# A helical minibinder against a UPF0149 family protein

The binder covers a largely helical surface on a UPF0149 family protein from Litorivicinus lipolyticus, where hydrophobic patches lie among many acidic side chains. Its short first helix rests near the target's N-terminal segment, and its long second helix runs across the neighbouring helices and loops.

Target sequence: MLTIKKLGLKWDDAAASTEEALDFPGLHGYVCANLSSPQPWDDRRVADEAWGEAAPDDMVEVATSLATRLDERLSAGDTPWIPAALEAPTEDYHPLQEWAVGYLERVFADDGAWFEERDESVAQALVPLMVLSGLFEEEEDMAELMADTPNVDRMAKDVPDLVVDLYGIIHLGPDQD

Starting binder, 63 residues: DDDFGGMSKEELIKLFAANSHLSPKTRKERNKERSERYPGIYLFFLRIIRMYLDILNGTYVPR

Here is the predicted structure of the unmutated complex.
Amino acid sequence: MLTIKKLGLKWDDAAASTEEALDFPGLHGYVCANLSSPQPWDDRRVADEAWGEAAPDDMVEVATSLATRLDERLSAGDTPWIPAALEAPTEDYHPLQEWAVGYLERVFADDGAWFEERDESVAQALVPLMVLSGLFEEEEDMAELMADTPNVDRMAKDVPDLVVDLYGIIHLGPDQD
Amino acid sequence: DDDFGGMSKEELIKLFAANSHLSPKTRKERNKERSERYPGIYLFFLRIIRMYLDILNGTYVPR
């Protein structure tokens, strides 16, 4: 089994040949969100969606290995290995921003299932990822949040615990048999 | 390494930033297109962001 670093290098090397694929930080976030989802997708579907089209078989194997490793961590209540510096993203490319994009895209794909018949606490908990992702950067209210750099830094440092908490709330939250 | 626990923040940035070959414009266009696939969810989050700001600023009025 490859290390998560080796998995990431393999994914990024292949993804460099296409404009459709998430990079490895994006894949990592996408997989974290999929594992947390009330209805997780199988590994083939996750790989194809992250790739942007039918993924090569060896890329499906990368996504599957990553999901296995991350599910072991999250189900144990351990923080995942976020492949990004936990800081306010200030460059044109920052792995944490791509990570947040990947996570949120998977959440969006559940079409509100994360929030149905619940108070806004789950949606409010995702605001740090909305800030880090840059997806809302043109919005006036978001610009106000993003202007507070010390607060954005704190949001970035909270990401690993947020992921563990959301996994517990969404994936394990309802007492189900 | 087996996980990122043995890598500094600087090493992680260098590793994955160096592996991105997409232009900033292409990445932003792709990310925008993905967010636009779910316009109802986007609008929901705009409302959530406003609520978050109001709570943070101490001006939130529950309905």
């Amino acid at each position: 089994m490859l290390t998560i670093k080796k998995l990431g290098l393999k994914w990024d090397d292949a993804a460099a040949s296409t404009e459709e694929a998430l990079d490895f930080p994006g894949l990592h976030g996408y997989v974290c969100a999929n594992l947390s989802s009330p209805q997780p997708w199988d590994d083939r579907r996750v790989a194809d969606e992250a790739w942007g089209e039918a993924a090569p078989d060896d890329m499906v194997e990368v996504a599957t290995s990553l999901a296995t490793r991350l599910d072991e961590r999250l189900s144990a209540g351990d923080t995942p290995w976020i492949p990004a510096a936990l800081e306010a993203p200030t460059e044109d490319y920052h792995p944490l921003q791509e990570w947040a994009v990947g996570y949120l895209e998977r959440v969006f794909a559940d079409d509100g299932a994360w929030f149905e018949e619940r108070d806004e606490s789950v949606a409010q908990a995702l605001v740090p990822l909305m800030v880090l992702s840059g997806l809302f950067e043109e919005e006036e209210d978001m610009a106000e949040l993003m202007a507070d750099t010390p607060n954005v830094d704190r949001m970035a440092k909270d990401v690993p615990d947020l992921v563990v908490d959301l996994y517990g709330i969404i994936h394990l939250g309802p007492d189900q048999d | 390494d087996d996980d990122f626990g043995g890598m500094s923040k600087e090493e992680l940035i260098k590793l994955f930033a160096a592996n991105s070959h997409l232009s900033p414009k292409t990445r932003k266009e792709r990310n925008k297109e993905r967010s636009e696939r779910y316009p109802g969810i986007y609008l929901f989050f705009l409302r959530i962001i406003r609520m978050y700001l109001d709570i943070l600023n101490g001006t939130y009025v529950p309905r």

All structures and binding changes here are computed, with each outcome reflecting how a model rates the predicted interface rather than any measurement.

## The long helix and the N-terminal loop

The first mutant carries I48Y. In the binder's long helix, Ile48 lies against target Glu120, Ala123 and Gln124, with a backbone hydrogen bond to Gln124. The modelled interaction gets stronger, and this becomes the best design so far. Tyr48 keeps all three neighbours but loses the hydrogen bond. Its ring may cover this patch more fully, though the binder also shifts, so the benefit need not be local.

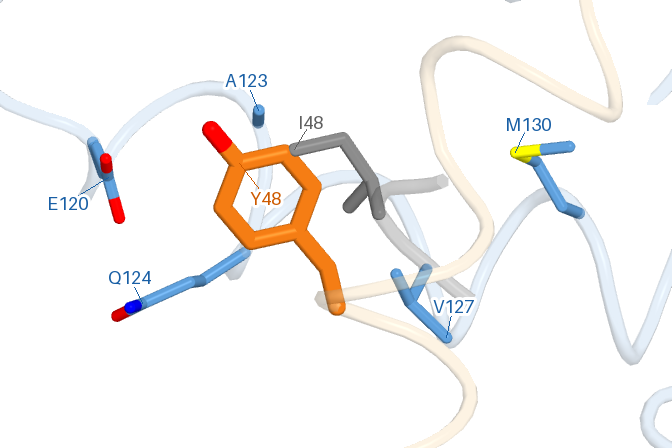
I48Y beside target Glu120, Ala123 and Gln124, with the old side chain gray, the new one orange and target residues blue. In every panel, a dashed line is a polar contact in that particular model; some don't hold up in repeat predictions, and the text doesn't count them.

Next come F4N, S20A and Y42H. Binder Phe4 nestles among target Ile4, Lys5, Trp81 and Pro83; Ser20 hydrogen-bonds to target Asp23; and Tyr42 leans on target Phe136, Glu139 and Met142. Predicted affinity falls sharply, and the swaps are dropped. The model cannot place this mutant reliably. Trading two large aromatics for smaller polar residues may strip away too much packing, but no swap is tested alone.

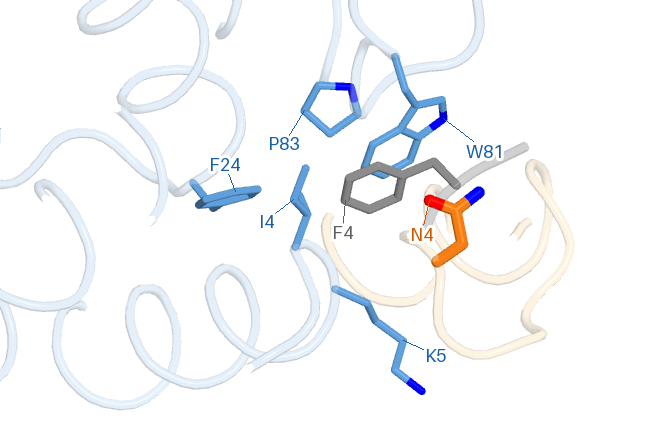
F4N near target Ile4, Lys5, Trp81 and Pro83.

R30K, P39A and N57R all lie in the long helix. Arg30 forms a salt bridge with target Glu98 and a hydrogen bond to the Asp92 backbone, Pro39 has no lasting partner, and Asn57 grazes target Glu144. This mutant ranks better, and all three swaps are carried forward. Lys30 turns to target Glu20 and the Glu19 backbone, while Arg57 makes a salt bridge with Glu144. The added charge pair may help. Ala39 has no steady contact either, but removing a proline could stabilize the helix.

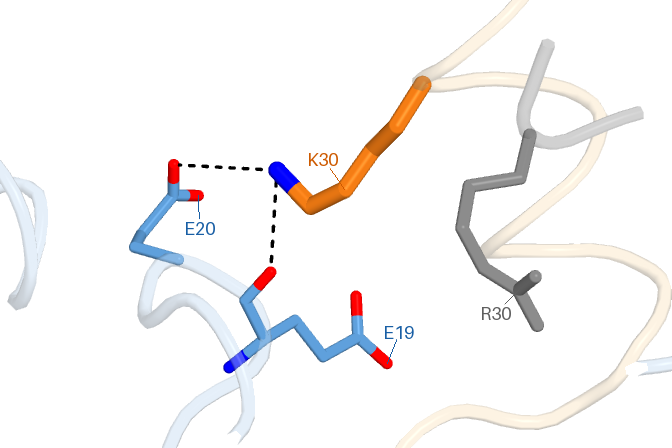
R30K near target Glu19 and Glu20, with the old binder laid onto the new pose.

The following mutant combines G5A, L12V and I49E. The backbone of binder Gly5 hydrogen-bonds to target Lys5, Leu12 rests on target Lys5 and Trp81, and Ile49 sits against target Val127, Asp141 and Met142. It is predicted to bind far worse and is set aside. Ala5 loses the bond, Val12 only brushes Trp81 and Pro83, and Glu49 ends up near target Glu120. Putting an acid in a hydrophobic site with acidic surroundings is a plausible cause, alongside the lost N-terminal contacts.

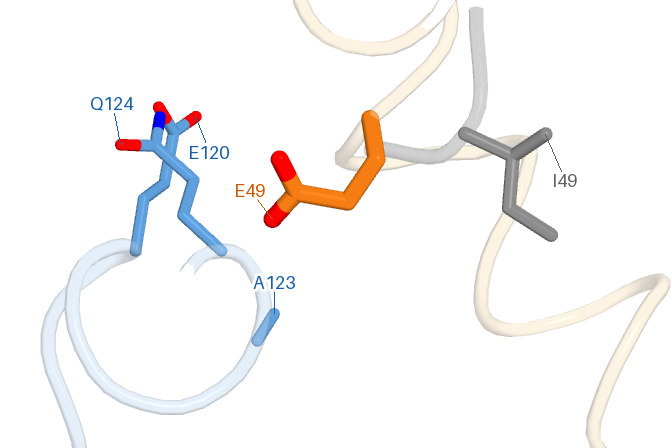
I49E near target Glu120, Ala123 and Gln124, with the old binder laid onto the new pose.

## The middle and far end of the long helix

S35A, Y38F and L53F arrive together. Ser35 hydrogen-bonds to the backbone of target Leu135. Tyr38 does the same to target Glu105 while lying on Phe108 and Phe136, and Leu53 meets target Asp141, Glu144 and Leu145. The predicted effect is negative, so none is kept. Both new phenylalanines retain the old neighbours, and Ala35 still grazes Leu135. Two hydroxyl groups and their hydrogen bonds are gone, which likely matters on this polar edge.

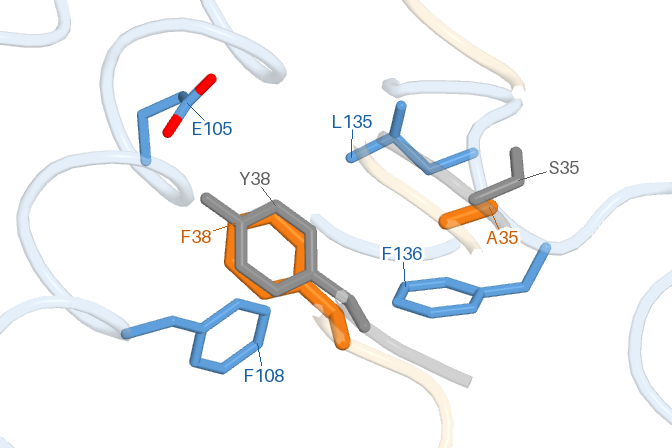
Y38F and S35A beside target Glu105, Phe108, Leu135 and Phe136.

Another mutant introduces F44I, L46I and R57Q, where the old residues touch target Phe115, Asp141 and Glu144, respectively. It ranks about the same, and the best design so far stands. Ile44 still reaches Phe115, Ile46 loses its contact, and Gln57 replaces the salt bridge with a hydrogen bond. Position 57 may need only a polar side chain long enough to reach Glu144.

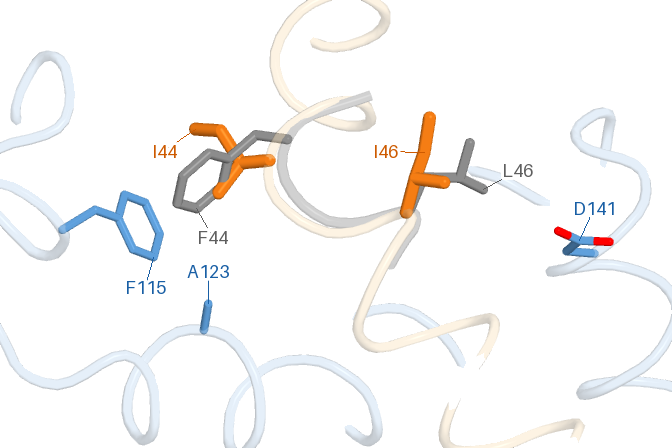
F44I and L46I near target Phe115, Ala123 and Asp141.

I13M, K30R and F45L span both binder helices. Ile13 covers target Trp81, Pro83, Ala84 and Ala85; Lys30 engages target Glu19 and Glu20; and Phe45 fills a pocket of target Phe115, Ala123, Leu126 and Met130. Predicted affinity hardly moves, and the swaps are not adopted. Met13 relocates to target His94 and Pro95, Arg30 bonds to the backbone of target residues 19 to 21, and Leu45 keeps the pocket contacts except Leu126. An aromatic ring seems optional there.

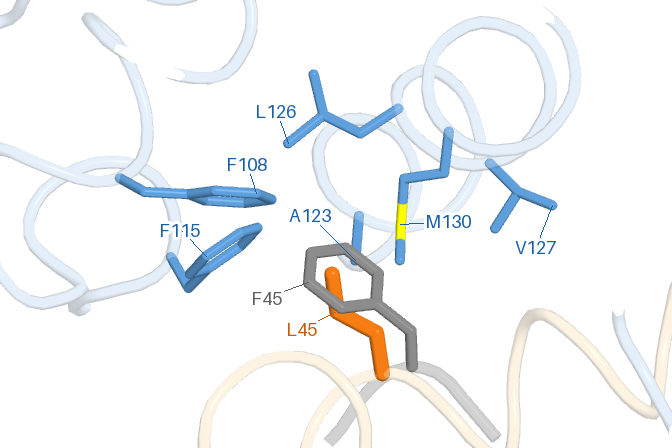
F45L among target Phe108, Phe115, Ala123, Leu126 and Met130.

L46R is tried alone, replacing a leucine that lies against target Asp141. The modelled interaction is essentially unchanged, so Leu46 stays. Arg46 forms no persistent contact despite the nearby acid. A complementary charge apparently gains little unless it actually pairs up.

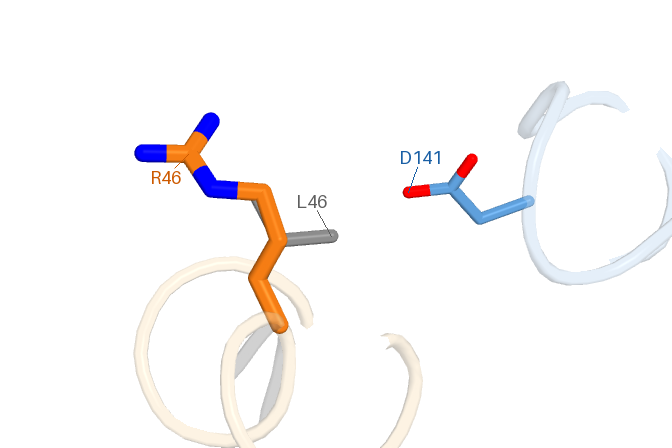
L46R near target Asp141.

## The hydrophobic pocket and outlying contacts

The next swaps are D3T, Y38N and F45M. Binder Asp3 makes backbone hydrogen bonds with target Ile4 and Lys5 and a salt bridge with target Arg69. Tyr38 spans target Glu105, Phe108 and Phe136, and Phe45 occupies the pocket by target Phe115. The mutant ranks far worse and is discarded. The binder shifts, leaving Thr3 on target Trp81, Asn38 on Phe108 alone, and Met45 against Phe108, Phe115 and Met130. The bonds and packing lost at positions 3 and 38 are likely contributors.

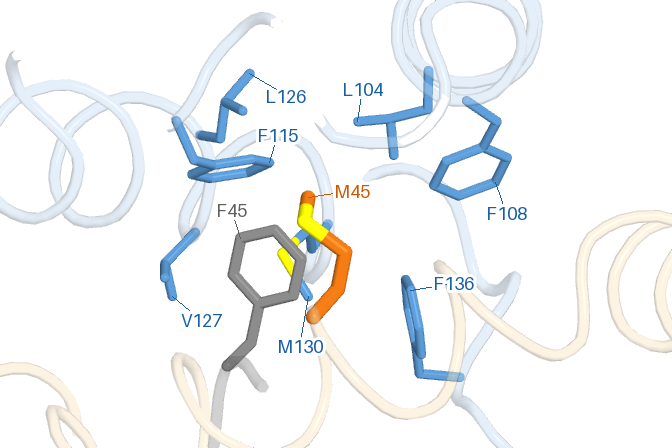
F45M among target Phe108, Phe115, Leu126, Met130 and Phe136.

F45M appears again, now with R27A and R63P. Phe45 starts in the same pocket, Arg27 lies on target Tyr93, and the terminal Arg63 has no regular partner. Predicted affinity rises, making this the best design so far. Met45 contacts target Phe115, Ala123 and Met130, Ala27 skims target Asp92, Tyr93 and Glu98, and Pro63 stays free. Elsewhere, binder Ser20 gains a hydrogen bond to target Asp23. The credit cannot be divided, but methionine is evidently acceptable, suggesting that the previous mutant suffers from its other swaps.

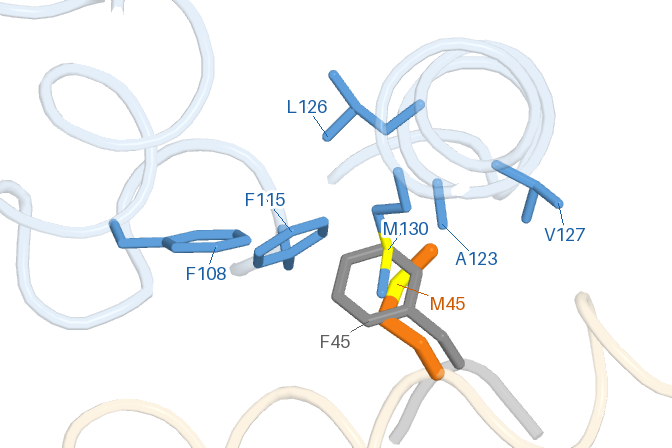
F45M among target Phe115, Ala123, Leu126 and Met130.

D2E, K30L and L56E follow. Binder Asp2 has no stable contact, Lys30 now bonds only to the backbone of target Glu19, and Leu56 rests on target Asp148 and Asn151. The predicted effect is neutral, and nothing is carried forward. Glu2 grazes target Thr3, Leu30 loses touch with the target, and Glu56 sits beside the like-charged Asp148. These positions are probably peripheral, where water can screen a repulsion.

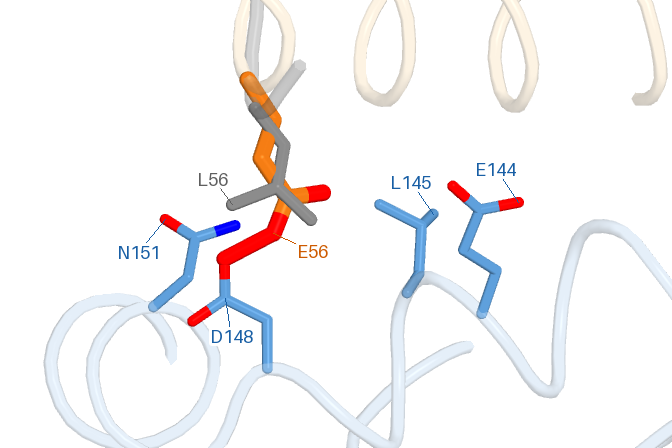
L56E near target Glu144, Leu145, Asp148 and Asn151.

S35W, Y42V and Y52N alter the long helix. Ser35 hydrogen-bonds to the backbone of target Phe136, and Tyr42 packs against target Phe136, Glu139 and Met142. Tyr52 lies across target Val127, Pro128, Leu145 and Met155 while bonding to the Gln124 backbone. The modelled interaction gets much weaker, and the mutant is abandoned. No dependable pose emerges. Tryptophan may crowd a site suited to serine, while shrinking both tyrosines would remove extensive packing.

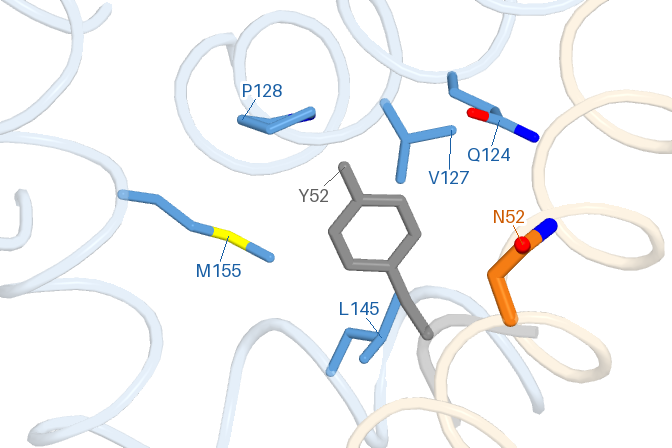
Y52N laid onto the earlier design's pose, near target Gln124, Val127, Pro128, Leu145 and Met155.

## The short helix, the loops and the acidic rim

In the mutant with L12Y, L22V and R57K, the residues replaced are Leu12 on target Lys5 and Trp81, Leu22 on target Asp23, Tyr93 and Glu98, and Arg57 paired with target Glu144. It is predicted to bind worse and is not retained. Lys57 preserves the salt bridge, and Val22 loses Glu98. Tyr12 contacts target Ile4, Trp81 and Pro83 and bonds to the Trp81 backbone, but binder Ile13 and Phe16 both lose Trp81. The larger ring may displace its own neighbours.

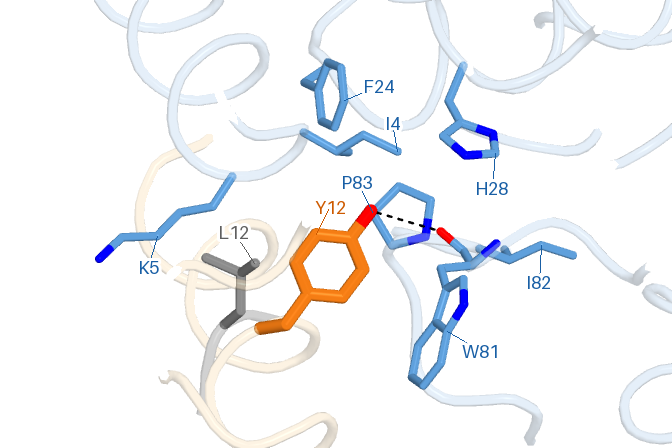
L12Y near target Ile4, Lys5, Trp81 and Pro83.

F4Y, L22I and M51N come next. Binder Phe4 touches target Trp81, Leu22 spans target Asp23, Tyr93 and Glu98, and Met51 lies on target Gln124. The ranking barely changes, leaving the best design so far in place. Tyr4 stays on Trp81, and Asn51 hydrogen-bonds to Gln124, a reasonable exchange beside a polar residue. Ile22 loses Glu98 just as valine does, so that loss probably does not explain the previous result.

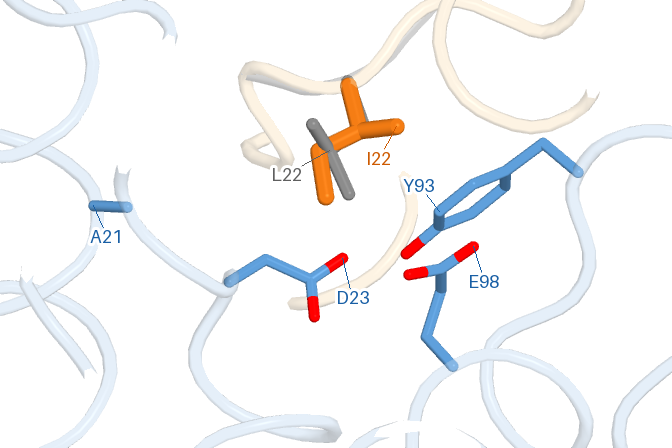
L22I near target Asp23, Tyr93 and Glu98.

A17S, R34A and A39V are then combined. Binder Ala17 meets target Pro95, and Ala39 brushes target Phe136. Arg34 stretches over target Val101 and Leu135 and forms a salt bridge with Glu105. Predicted affinity falls steeply, and the swaps are rejected. The binder shifts, with Ala34 reaching only Leu135, Ser17 hardly meeting Pro95, and Val39 lacking a steady partner. Losing both the charge and the long stem of Arg34 is the likeliest cause, though it is not isolated.

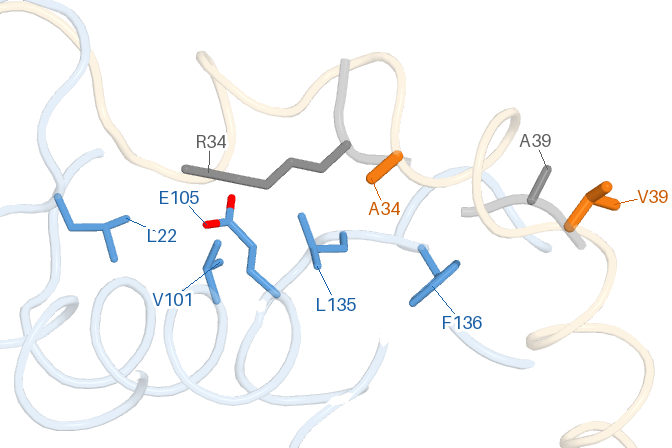
R34A and A39V near target Val101, Glu105, Leu135 and Phe136.

R50Q replaces an arginine that forms a salt bridge with target Asp141. The mutant is predicted to bind about as well, and Arg50 is retained. Gln50 hydrogen-bonds to the same aspartate, suggesting that a neutral donor suffices here.

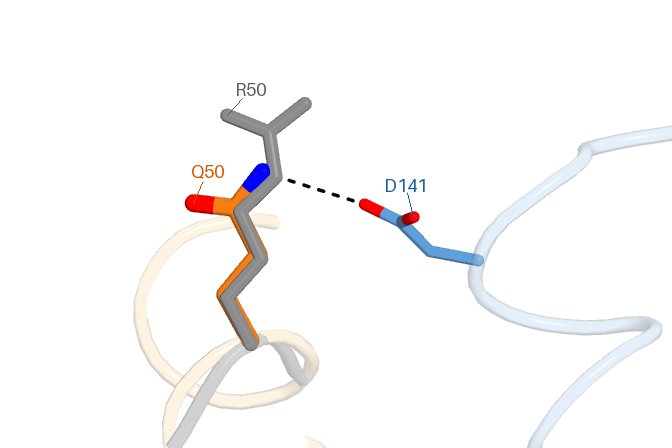
R50Q beside target Asp141.

## What the target wants from a binder

The overall best design carries R27A, R30K, P39A, F45M, I48Y, N57R and R63P. It ranks far better than the start, and its interface is predicted with confidence.

Final binder: DDDFGGMSKEELIKLFAANSHLSPKTAKEKNKERSERYAGIYLFMLRYIRMYLDILRGTYVPP

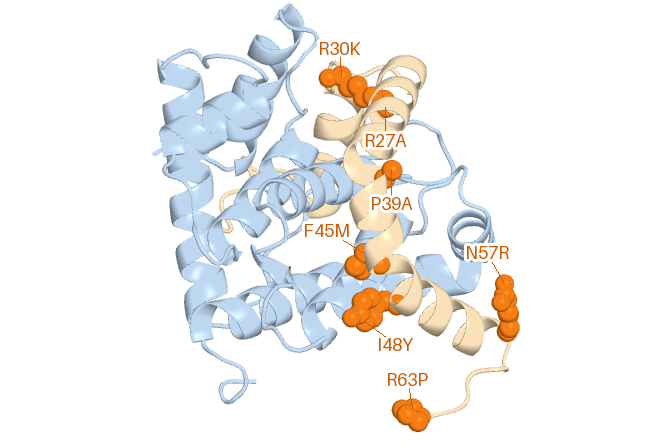
The final complex, with the target pale blue, the binder pale orange and side chains that differ from the start as orange spheres.

The predictions favor a long helix that combines hydrophobic packing with well-placed polar groups. Binder Tyr48, over target Glu120 and Ala123, is the only gain traced to a single swap. Evidence from combined swaps supports methionine, leucine or phenylalanine at binder position 45, a hydrophobic residue at 49, and tyrosines at 38, 42 and 52. It also supports Arg34 pairing with target Glu105, and a small hydrogen-bond donor at 35.

Near the target's N-terminus and Trp81, the models favor binder Asp3, an aromatic at 4 and leucine at 12. Along the acidic rim, arginine or glutamine serves at binder positions 50 and 57, while 30, 46 and 56 appear permissive. The changes to avoid, judging by the mutants that rank worse, are an acid at 49, bulk at 35, truncation of Arg34, and smaller side chains in place of the tyrosines at 38, 42 and 52.